User: The target is a lytic transglycosylase domain-containing protein from Desulfovibrionaceae.

Target sequence: MNTIRQVCMALIVLLAAASPARAQSTVDLVNLFDGPCERYGVPKPLALAIAGHESGGRPWAMNIAGRPVLHASKEEALAVARAALAAGLSFDIGLMQINAQWLRRYRLPLELVFEPRGNVQVGVWILAQAIKRYGLTWEAVATYHTPLERNPERGRAYAAAVLARLGSKAPAMMSSSSSSPRQTVSPAASPMVVKRREVASNEK

Starting minibinder: MSEELKKELKEIIKAIKEKIEKVKDPEKKEMLEIMLDEMKYYTGSEEGKKAYEDHPEKLKESIKHVRESVDAFD

The predicted pose of the binder on its target:
């Protein structure tokens, strides 16, 4: 499956060899965004920019307490995620780096969120909630990663990185031009911010 | 897909639909809708039917965990 090829490419990164399997896996993963983006009214280029920034397109990507973790197989990654969830650790999983807080808050089955299809659906929904609250703005993008009141500088840096990916890649290729890359400005005042129940990490 | 697994999928789909009718929180409803779509995916598309073709025990375990999640929703 495309996921196995993505893991294999990650393991060969030291060899710096590009391969056709990598290109095909990327196209297959991009297609997972069509349904969720249409359903939730999220611009696909933005959702792809977030996924690229979060995971580099690797479906089994994981961060535990701020440390990236690489796995040889889907099964190994899932086992580590189970252990992290049971231990109450903060961790992020998959293409859109879904934080464990969302699994706990909604009692989402880990397997559902771990599968690339389910990961993208939940991640696009989370982004849609931010867009619903803040509009299609840098604040919505920043909130995907960090509550604005918790760490506004980190949120601004995250949003700038995501929006830069749009400026370099997405609008021309996707025929989308909803926004150009923009320099973030210091907010004069925080908007009303939905607080996340986040204890362990500013990463998510 | 075995007849037992098809029955389990039909039963969990029904249970999710019933819970959606009882839950008032719109965010919880949407999470249940996502679970519903994923369970339907395994019955409704050729890709979904093939996803666990070689590992039907993993789908059975996933259905069990979805059931536990659905039962825990307020």
């Amino acid at each position: 499956m495309n996921t196995i090829r993505q893991v294999c490419m990650a393991l060969i990164v030291l060899l710096a060899a590009a391969s056709p399997a990598r290109a095909q896996s990327t196209v297959d993963l991009v297609n997972l965004f069509d349904g969720p983006c249409e359903r939730y009214g999220v611009p696909k280029p933005l959702a792809l920019a977030i996924a690229g920034h979060e995971s580099g397109g690797r479906p089994w990507a994981m961060n535990i307490a701020g440390r990236p973790v690489l796995h040889a197989s889907k099964e190994e990654a899932l086992a580590v995620a189970r252990a992290a969830l049971a231990a109450g650790l903060s961790f992020d999983i998959g293409l859109m780096q879904i934080n464990a807080q969302w699994l706990r808050r909604y009692r989402l089955p880990l397997e559902l969120v771990f599968e690339p299809r389910g990961n993208v659906q939940v991640g696009v929904w989370i982004l849609a909630q931010a867009i619903k609250r803040y509009g299609l703005t840098w604040e919505a993008v920043a909130t995907y990663h960090t509550p604005l009141e918790r760490n506004p500088e980190r949120g601004r840096a995250y949003a700038a990185a995501v929006l830069a990916r749009l400026g370099s890649k997405a609008p021309a290729m996707m025929s989308s031009s909803s926004s150009s890359p923009r320099q973030t400005v210091s907010p004069a005042a925080s908007p009303m911010v939905v607080k996340r129940r986040e204890v362990a990490s500013n990463e998510k | 897909m075995s007849e037992e697994l098809k029955k389990e999928l039909k039963e969990i789909i029904k249970a999710i639909k019933e819970k959606i009718e009882k839950v008032k929180d719109p965010e919880k409803k949407e999470m249940l809708e996502i679970m519903l779509d994923e369970m339907k995916y395994y019955t409704g598309s050729e890709e979904g039917k093939k996803a666990y073709e070689d590992h039907p025990e993993k789908l059975k375990e996933s259905i069990k965990h979805v059931r536990e999640s659905v039962d825990a929703f307020d």

All structures and effects on binding here are predictions, with no experimental check.

What does the binder substitution V66M do?

Model: V66M ranks higher and becomes the baseline. On the binder's fourth helix, both valine and methionine rest against target Pro109, but the longer, flexible chain may fit better. Elsewhere, binder Ile34 gains contact with target Leu112 and Trp125, while binder Glu30 trades its bonds to target Arg39 and Tyr40 for a hydrogen bond to Trp125.

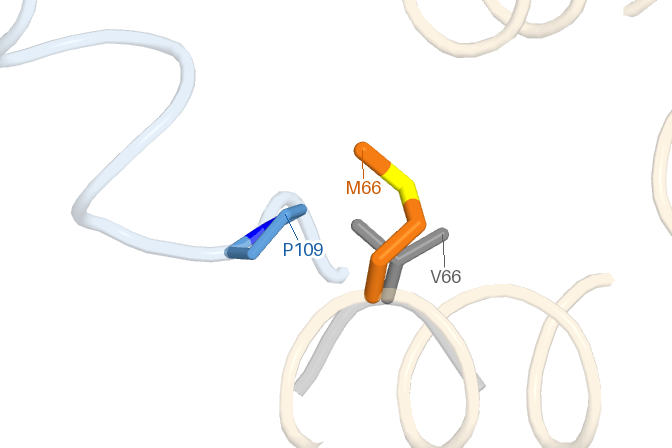
V66M beside target Pro109, with the old side chain gray, the new one orange and the target's residues blue. In every panel, a dashed line is a polar contact in that particular model; only those that persist from model to model count as bonds in the text.

User: What about Y41L, on the second helix?

Model: With Y41L the modelled interface deteriorates, so Tyr41 stays. Leucine still touches target Arg117, but binder Glu38 loses its salt bridge to that arginine. A flat ring may support the arginine better than a branched chain does.

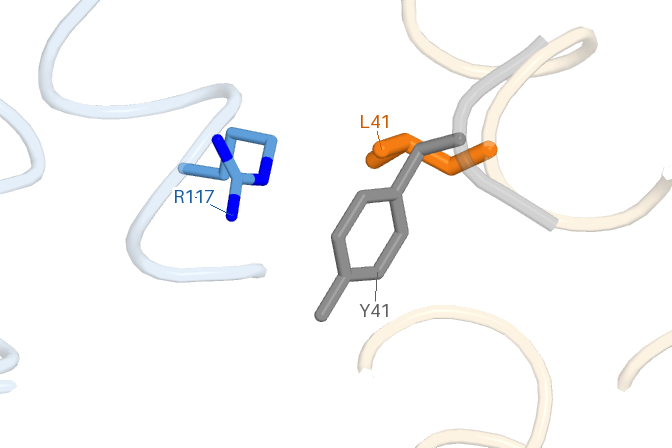
Y41L beside target Arg117.

User: And reversing a charge with E33K?

Model: E33K ranks about level with the baseline and is not kept. Neither side chain has a steady target partner at this second-helix position, which probably explains the tolerance.

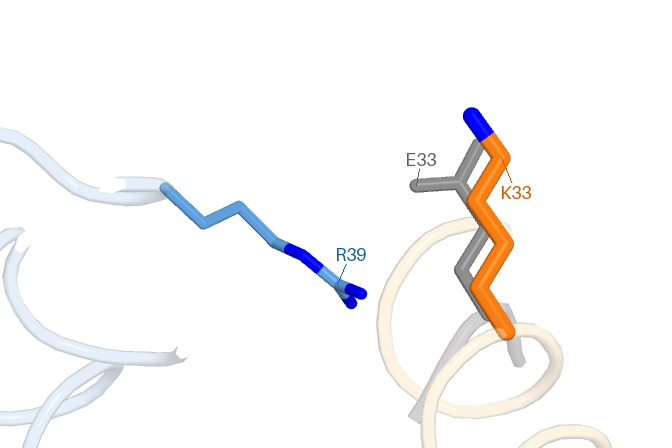
E33K with target Arg39.

User: How does Y41F fare?

Model: Y41F leaves the ranking essentially unchanged, and the baseline stands. Phenylalanine lies against target Arg117 as tyrosine does, suggesting that the ring matters more than the hydroxyl.

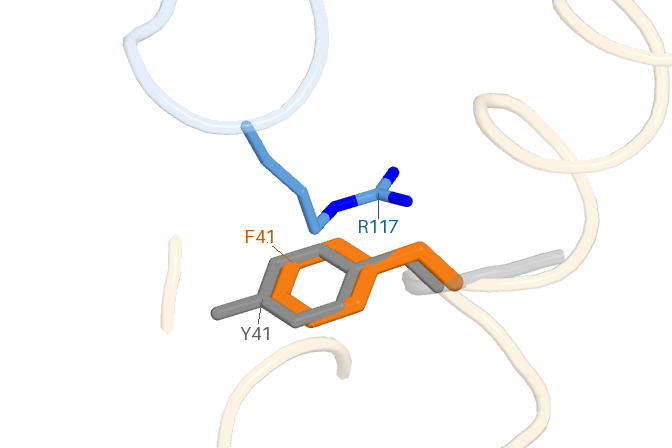
Y41F beside target Arg117.

User: What happens with E33Q+I34Q?

Model: E33Q+I34Q is predicted to destabilize the complex greatly and is dropped. Binder Gln33 only grazes target Arg39. Binder Ile34, on the second helix, sits among target Leu112, Gln121, Val122 and Trp125. Glutamine there hydrogen-bonds to target Tyr40 and the Val122 backbone but loses Leu112 and Trp125. Placing an amide in this largely hydrophobic patch is the likely cost, though the substitutions are not separated.

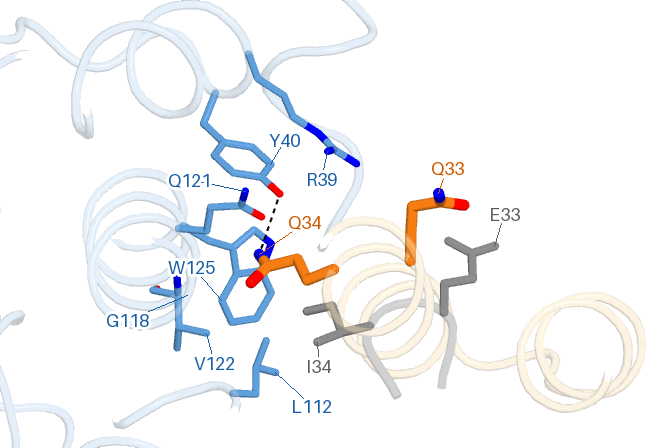
E33Q+I34Q with target residues including Arg39, Tyr40, Leu112, Val122 and Trp125.

User: And E33Q+S69R?

Model: E33Q+S69R ranks far lower, so neither substitution is retained. Binder Gln33 again just brushes target Arg39, and binder Asp37 loses its salt bridge to that residue. On the fourth helix, binder Ser69 hydrogen-bonds to the backbone of target Arg107. Arginine lies against target Arg107 and Pro109 without that bond. The site may need a small polar group, but the pair does not isolate this.

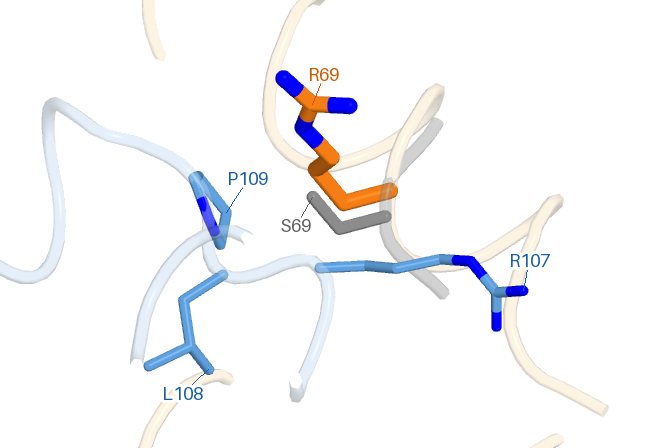
S69R with target Arg107, Leu108 and Pro109.

User: What does shortening an acid with E30D do?

Model: The modelled interface improves with E30D, which joins V66M in the baseline. This second-helix residue touches and hydrogen-bonds to target Trp125 in both versions, and binder Ile34 actually loses contact with that tryptophan. The contacts do not explain the gain, although a shorter chain might give up less freedom in making the same bond.

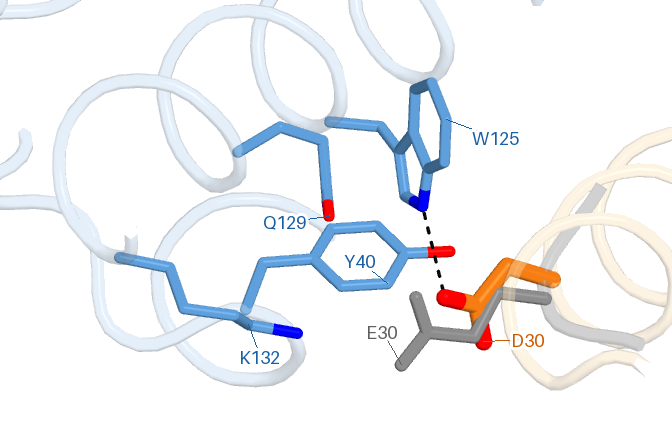
E30D with target Tyr40, Trp125, Gln129 and Lys132.

User: How about H65W?

Model: H65W makes the modelled interface deteriorate sharply, and His65 stays. From the binder's fourth helix, histidine rests against target Glu111 and hydrogen-bonds to it. Tryptophan loses the bond and only skims target Arg82, Pro109 and Glu111, perhaps because its larger ring cannot place a donor in the same spot.

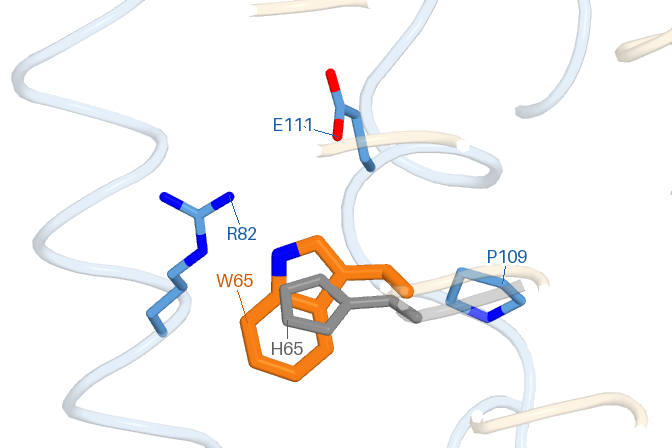
H65W with target Arg82, Pro109 and Glu111.

User: What does Y41W give?

Model: Y41W is predicted to leave the complex about as stable, so the baseline keeps tyrosine. Contact with target Arg117 persists, consistent with several aromatic rings serving here. A new salt bridge from binder Glu33 to target Arg39 brings no evident benefit.

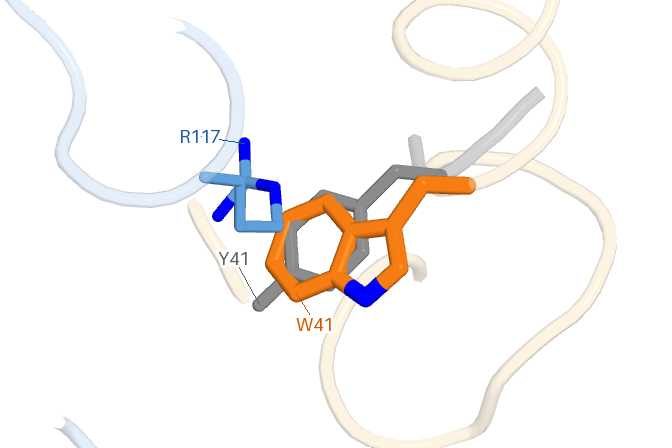
Y41W beside target Arg117.

User: And E27W, early in the second helix?

Model: The E27W design ranks lower and is set aside. Binder Glu27 touches target Tyr106 and Trp125, with a hydrogen bond to the tyrosine. Tryptophan keeps both neighbours and also reaches target Trp102 and Gln129, but loses the bond. The wider contact apparently does not make up for it.

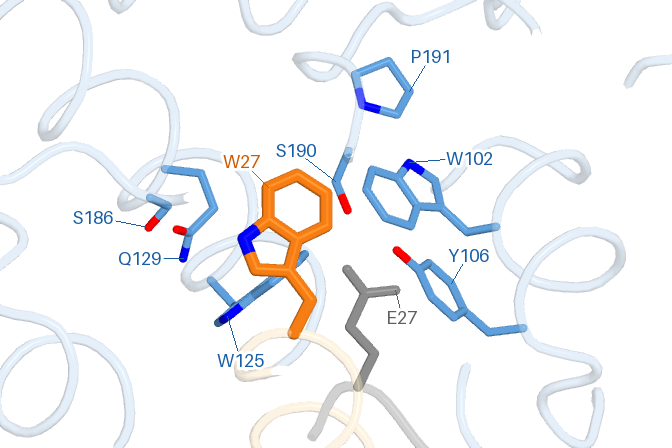
E27W with target residues including Trp102, Tyr106, Trp125 and Gln129.

User: What is the effect of I34H?

Model: I34H is predicted to destabilize the complex strongly, so Ile34 remains. Histidine keeps isoleucine's contacts with target Leu112, Gln121 and Val122, adding Trp125 and a hydrogen bond to Tyr40. Farther away, binder Lys58 loses its salt bridge to target Glu75. As with glutamine, burying polar atoms may cost more than hydrogen bonding repays.

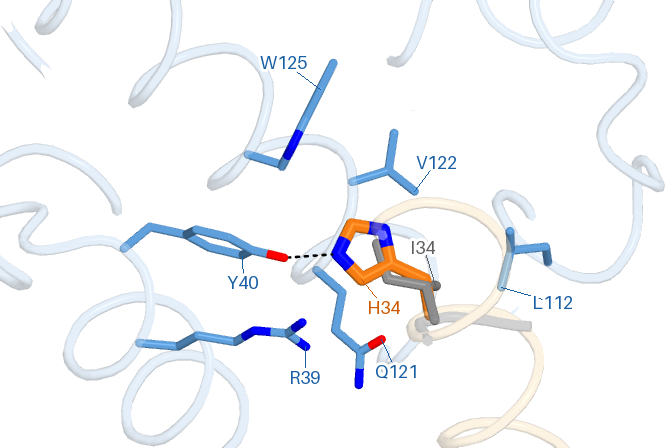
I34H with target residues including Tyr40, Leu112, Gln121, Val122 and Trp125.

User: How does D30E+Y42D compare?

Model: D30E+Y42D ranks lower, leaving the baseline in place. Binder Glu30 still bonds to target Trp125, but this reverses a favorable substitution and probably explains some of the drop. On the second helix, binder Tyr42 lightly touches target Glu115 and Arg117, whereas aspartate finds no lasting partner. Binder Ile34 also exchanges target Leu112 and Val122 for Trp125. The share due to Y42D is unclear.

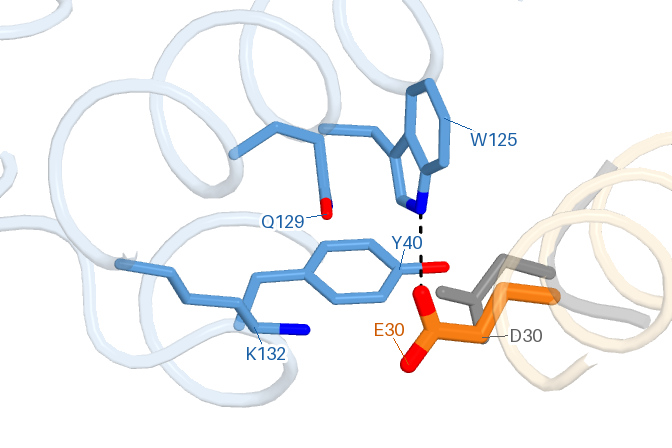
D30E with target Tyr40, Trp125, Gln129 and Lys132.

User: What about Y41E?

Model: The modelled interface deteriorates with Y41E, which is not carried forward. Glutamate touches target Arg117 without forming a salt bridge, and binder Tyr52 loses its hydrogen bond to target Glu115. Taken together, the position 41 designs suggest that this arginine favors an aromatic face over either an aliphatic chain or an opposite charge.

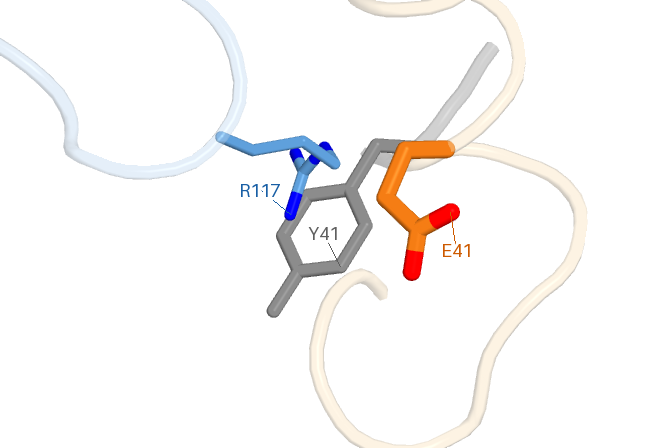
Y41E beside target Arg117.

User: And M31K+Y42F?

Model: M31K+Y42F ranks far lower and is discarded. The binder cannot be placed reliably on the target, so its new contacts are unknown. In the baseline, binder Met31 on the second helix nestles among target Tyr106, Leu108 and Trp125, while binder Tyr42 is peripheral. A charge in that hydrophobic cluster is a plausible cause, though the pair cannot establish it.

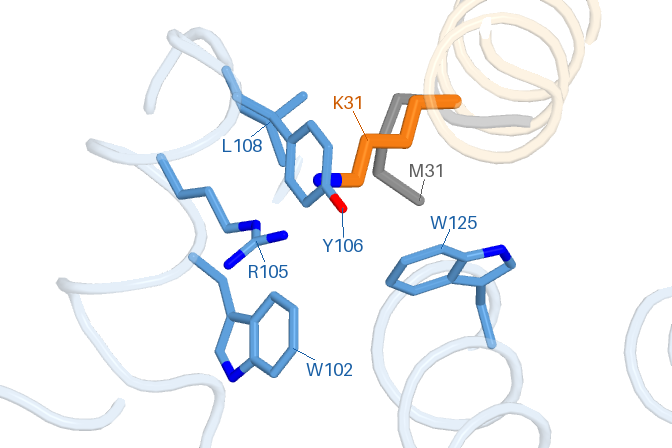
M31K laid onto the baseline's pose, with target residues including Tyr106, Leu108 and Trp125.

User: What comes of S62Y+M66V?

Model: S62Y+M66V is predicted to stabilize the complex and becomes the baseline, with Asp30 retained. On the fourth helix, binder Ser62 contacts only target Glu111, whereas tyrosine spreads across Pro109, Glu111 and Leu112. The restored binder Val66 hardly reaches target Pro109, while binder Met35 gains contact with Pro109 and Leu112. The ring may take over from Met66 in covering this surface, but S62Y is not assessed alone.

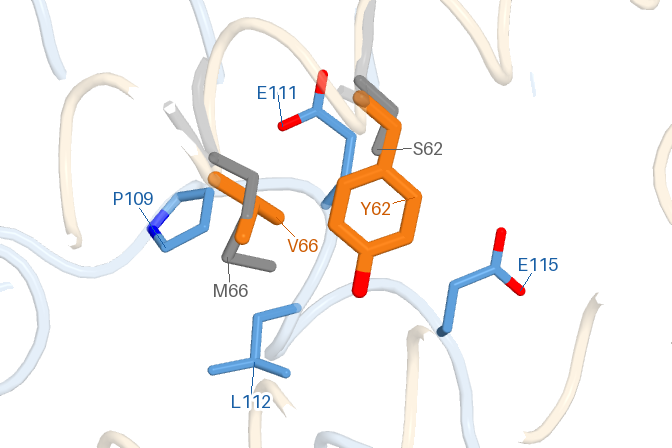
S62Y+M66V with target Pro109, Glu111, Leu112 and Glu115.

User: What does M31G do?

Model: With M31G the modelled interface deteriorates severely, so Met31 stays. Glycine loses target Tyr106 and Trp125 and scarcely meets Leu108. Removing the side chain probably leaves this hydrophobic cluster unfilled, and glycine may also weaken the helix.

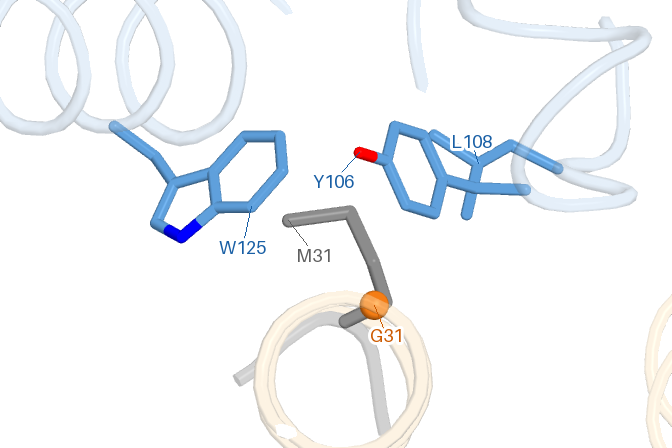
M31G with target Tyr106, Leu108 and Trp125.

User: How about I34F+E38N?

Model: I34F+E38N ranks about the same, and the baseline holds. Binder Phe34 keeps isoleucine's partners and adds target Tyr40 and Trp125. One helical turn along, binder Asn38 retains glutamate's hydrogen bond to target Gln121 but loses the Arg117 salt bridge and the Gly118 contact. A gain may offset a loss, or both substitutions may be neutral.

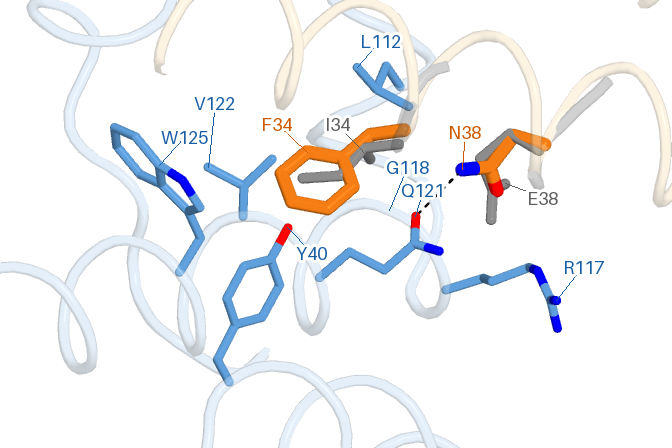
I34F+E38N with target residues including Tyr40, Arg117, Gly118, Gln121 and Trp125.

User: And Y42N+Y62L?

Model: Y42N+Y62L is predicted to destabilize the complex and is not adopted. Binder position 42 remains marginal, brushing target Leu112 instead of Glu115. Binder Leu62 keeps target Glu111 and Leu112 but misses Pro109. Binder Tyr52 also loses its bond to target Glu115, and binder Glu61 comes near the like-charged target Glu111. Reduced coverage at position 62 may contribute, though neither substitution is isolated.

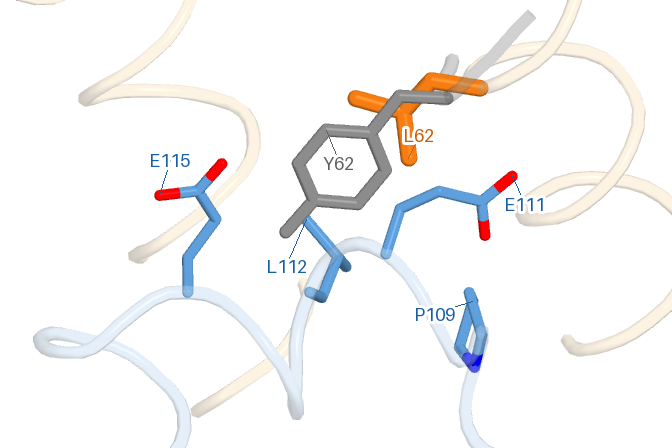
Y62L with target Pro109, Glu111, Leu112 and Glu115.

User: Which design ranks highest overall?

Model: The one carrying E30D+S62Y, with position 66 back at its starting valine. It ranks far higher than the start, and its interface is predicted with confidence.

Final sequence: MSEELKKELKEIIKAIKEKIEKVKDPEKKDMLEIMLDEMKYYTGSEEGKKAYEDHPEKLKEYIKHVRESVDAFD

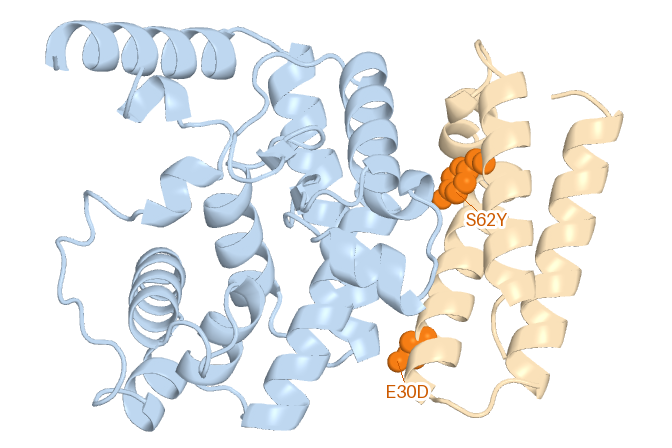
The final complex, with the target pale blue, the binder pale orange and the E30D+S62Y side chains as orange spheres.

User: What does this target want from a binder?

Model: The predictions favor a hydrophobic center on the binder's second helix: Met31 against target Tyr106, Leu108 and Trp125, a nonpolar residue at 34 against target Leu112 and Val122, and Met35 beside target Pro109. They also favor an aromatic ring at binder position 41 for target Arg117, and probably tyrosine at 62 to span target Pro109, Glu111 and Leu112.

Around that center, the preferred design has well-placed polar groups. Binder Glu27 bonds to target Tyr106, binder Asp30 to target Trp125, binder His65 to target Glu111, and binder Ser69 to the backbone of target Arg107. Binder Asp37 and Glu38 pair with target Arg39 and Arg117, respectively, while binder positions 33 and 42 make little contact.

The predictions argue against glycine or, probably, a charge at binder position 31, polar residues at 34, leucine or glutamate at 41, and bulky replacements that sacrifice hydrogen bonds at 27, 65 and probably 69.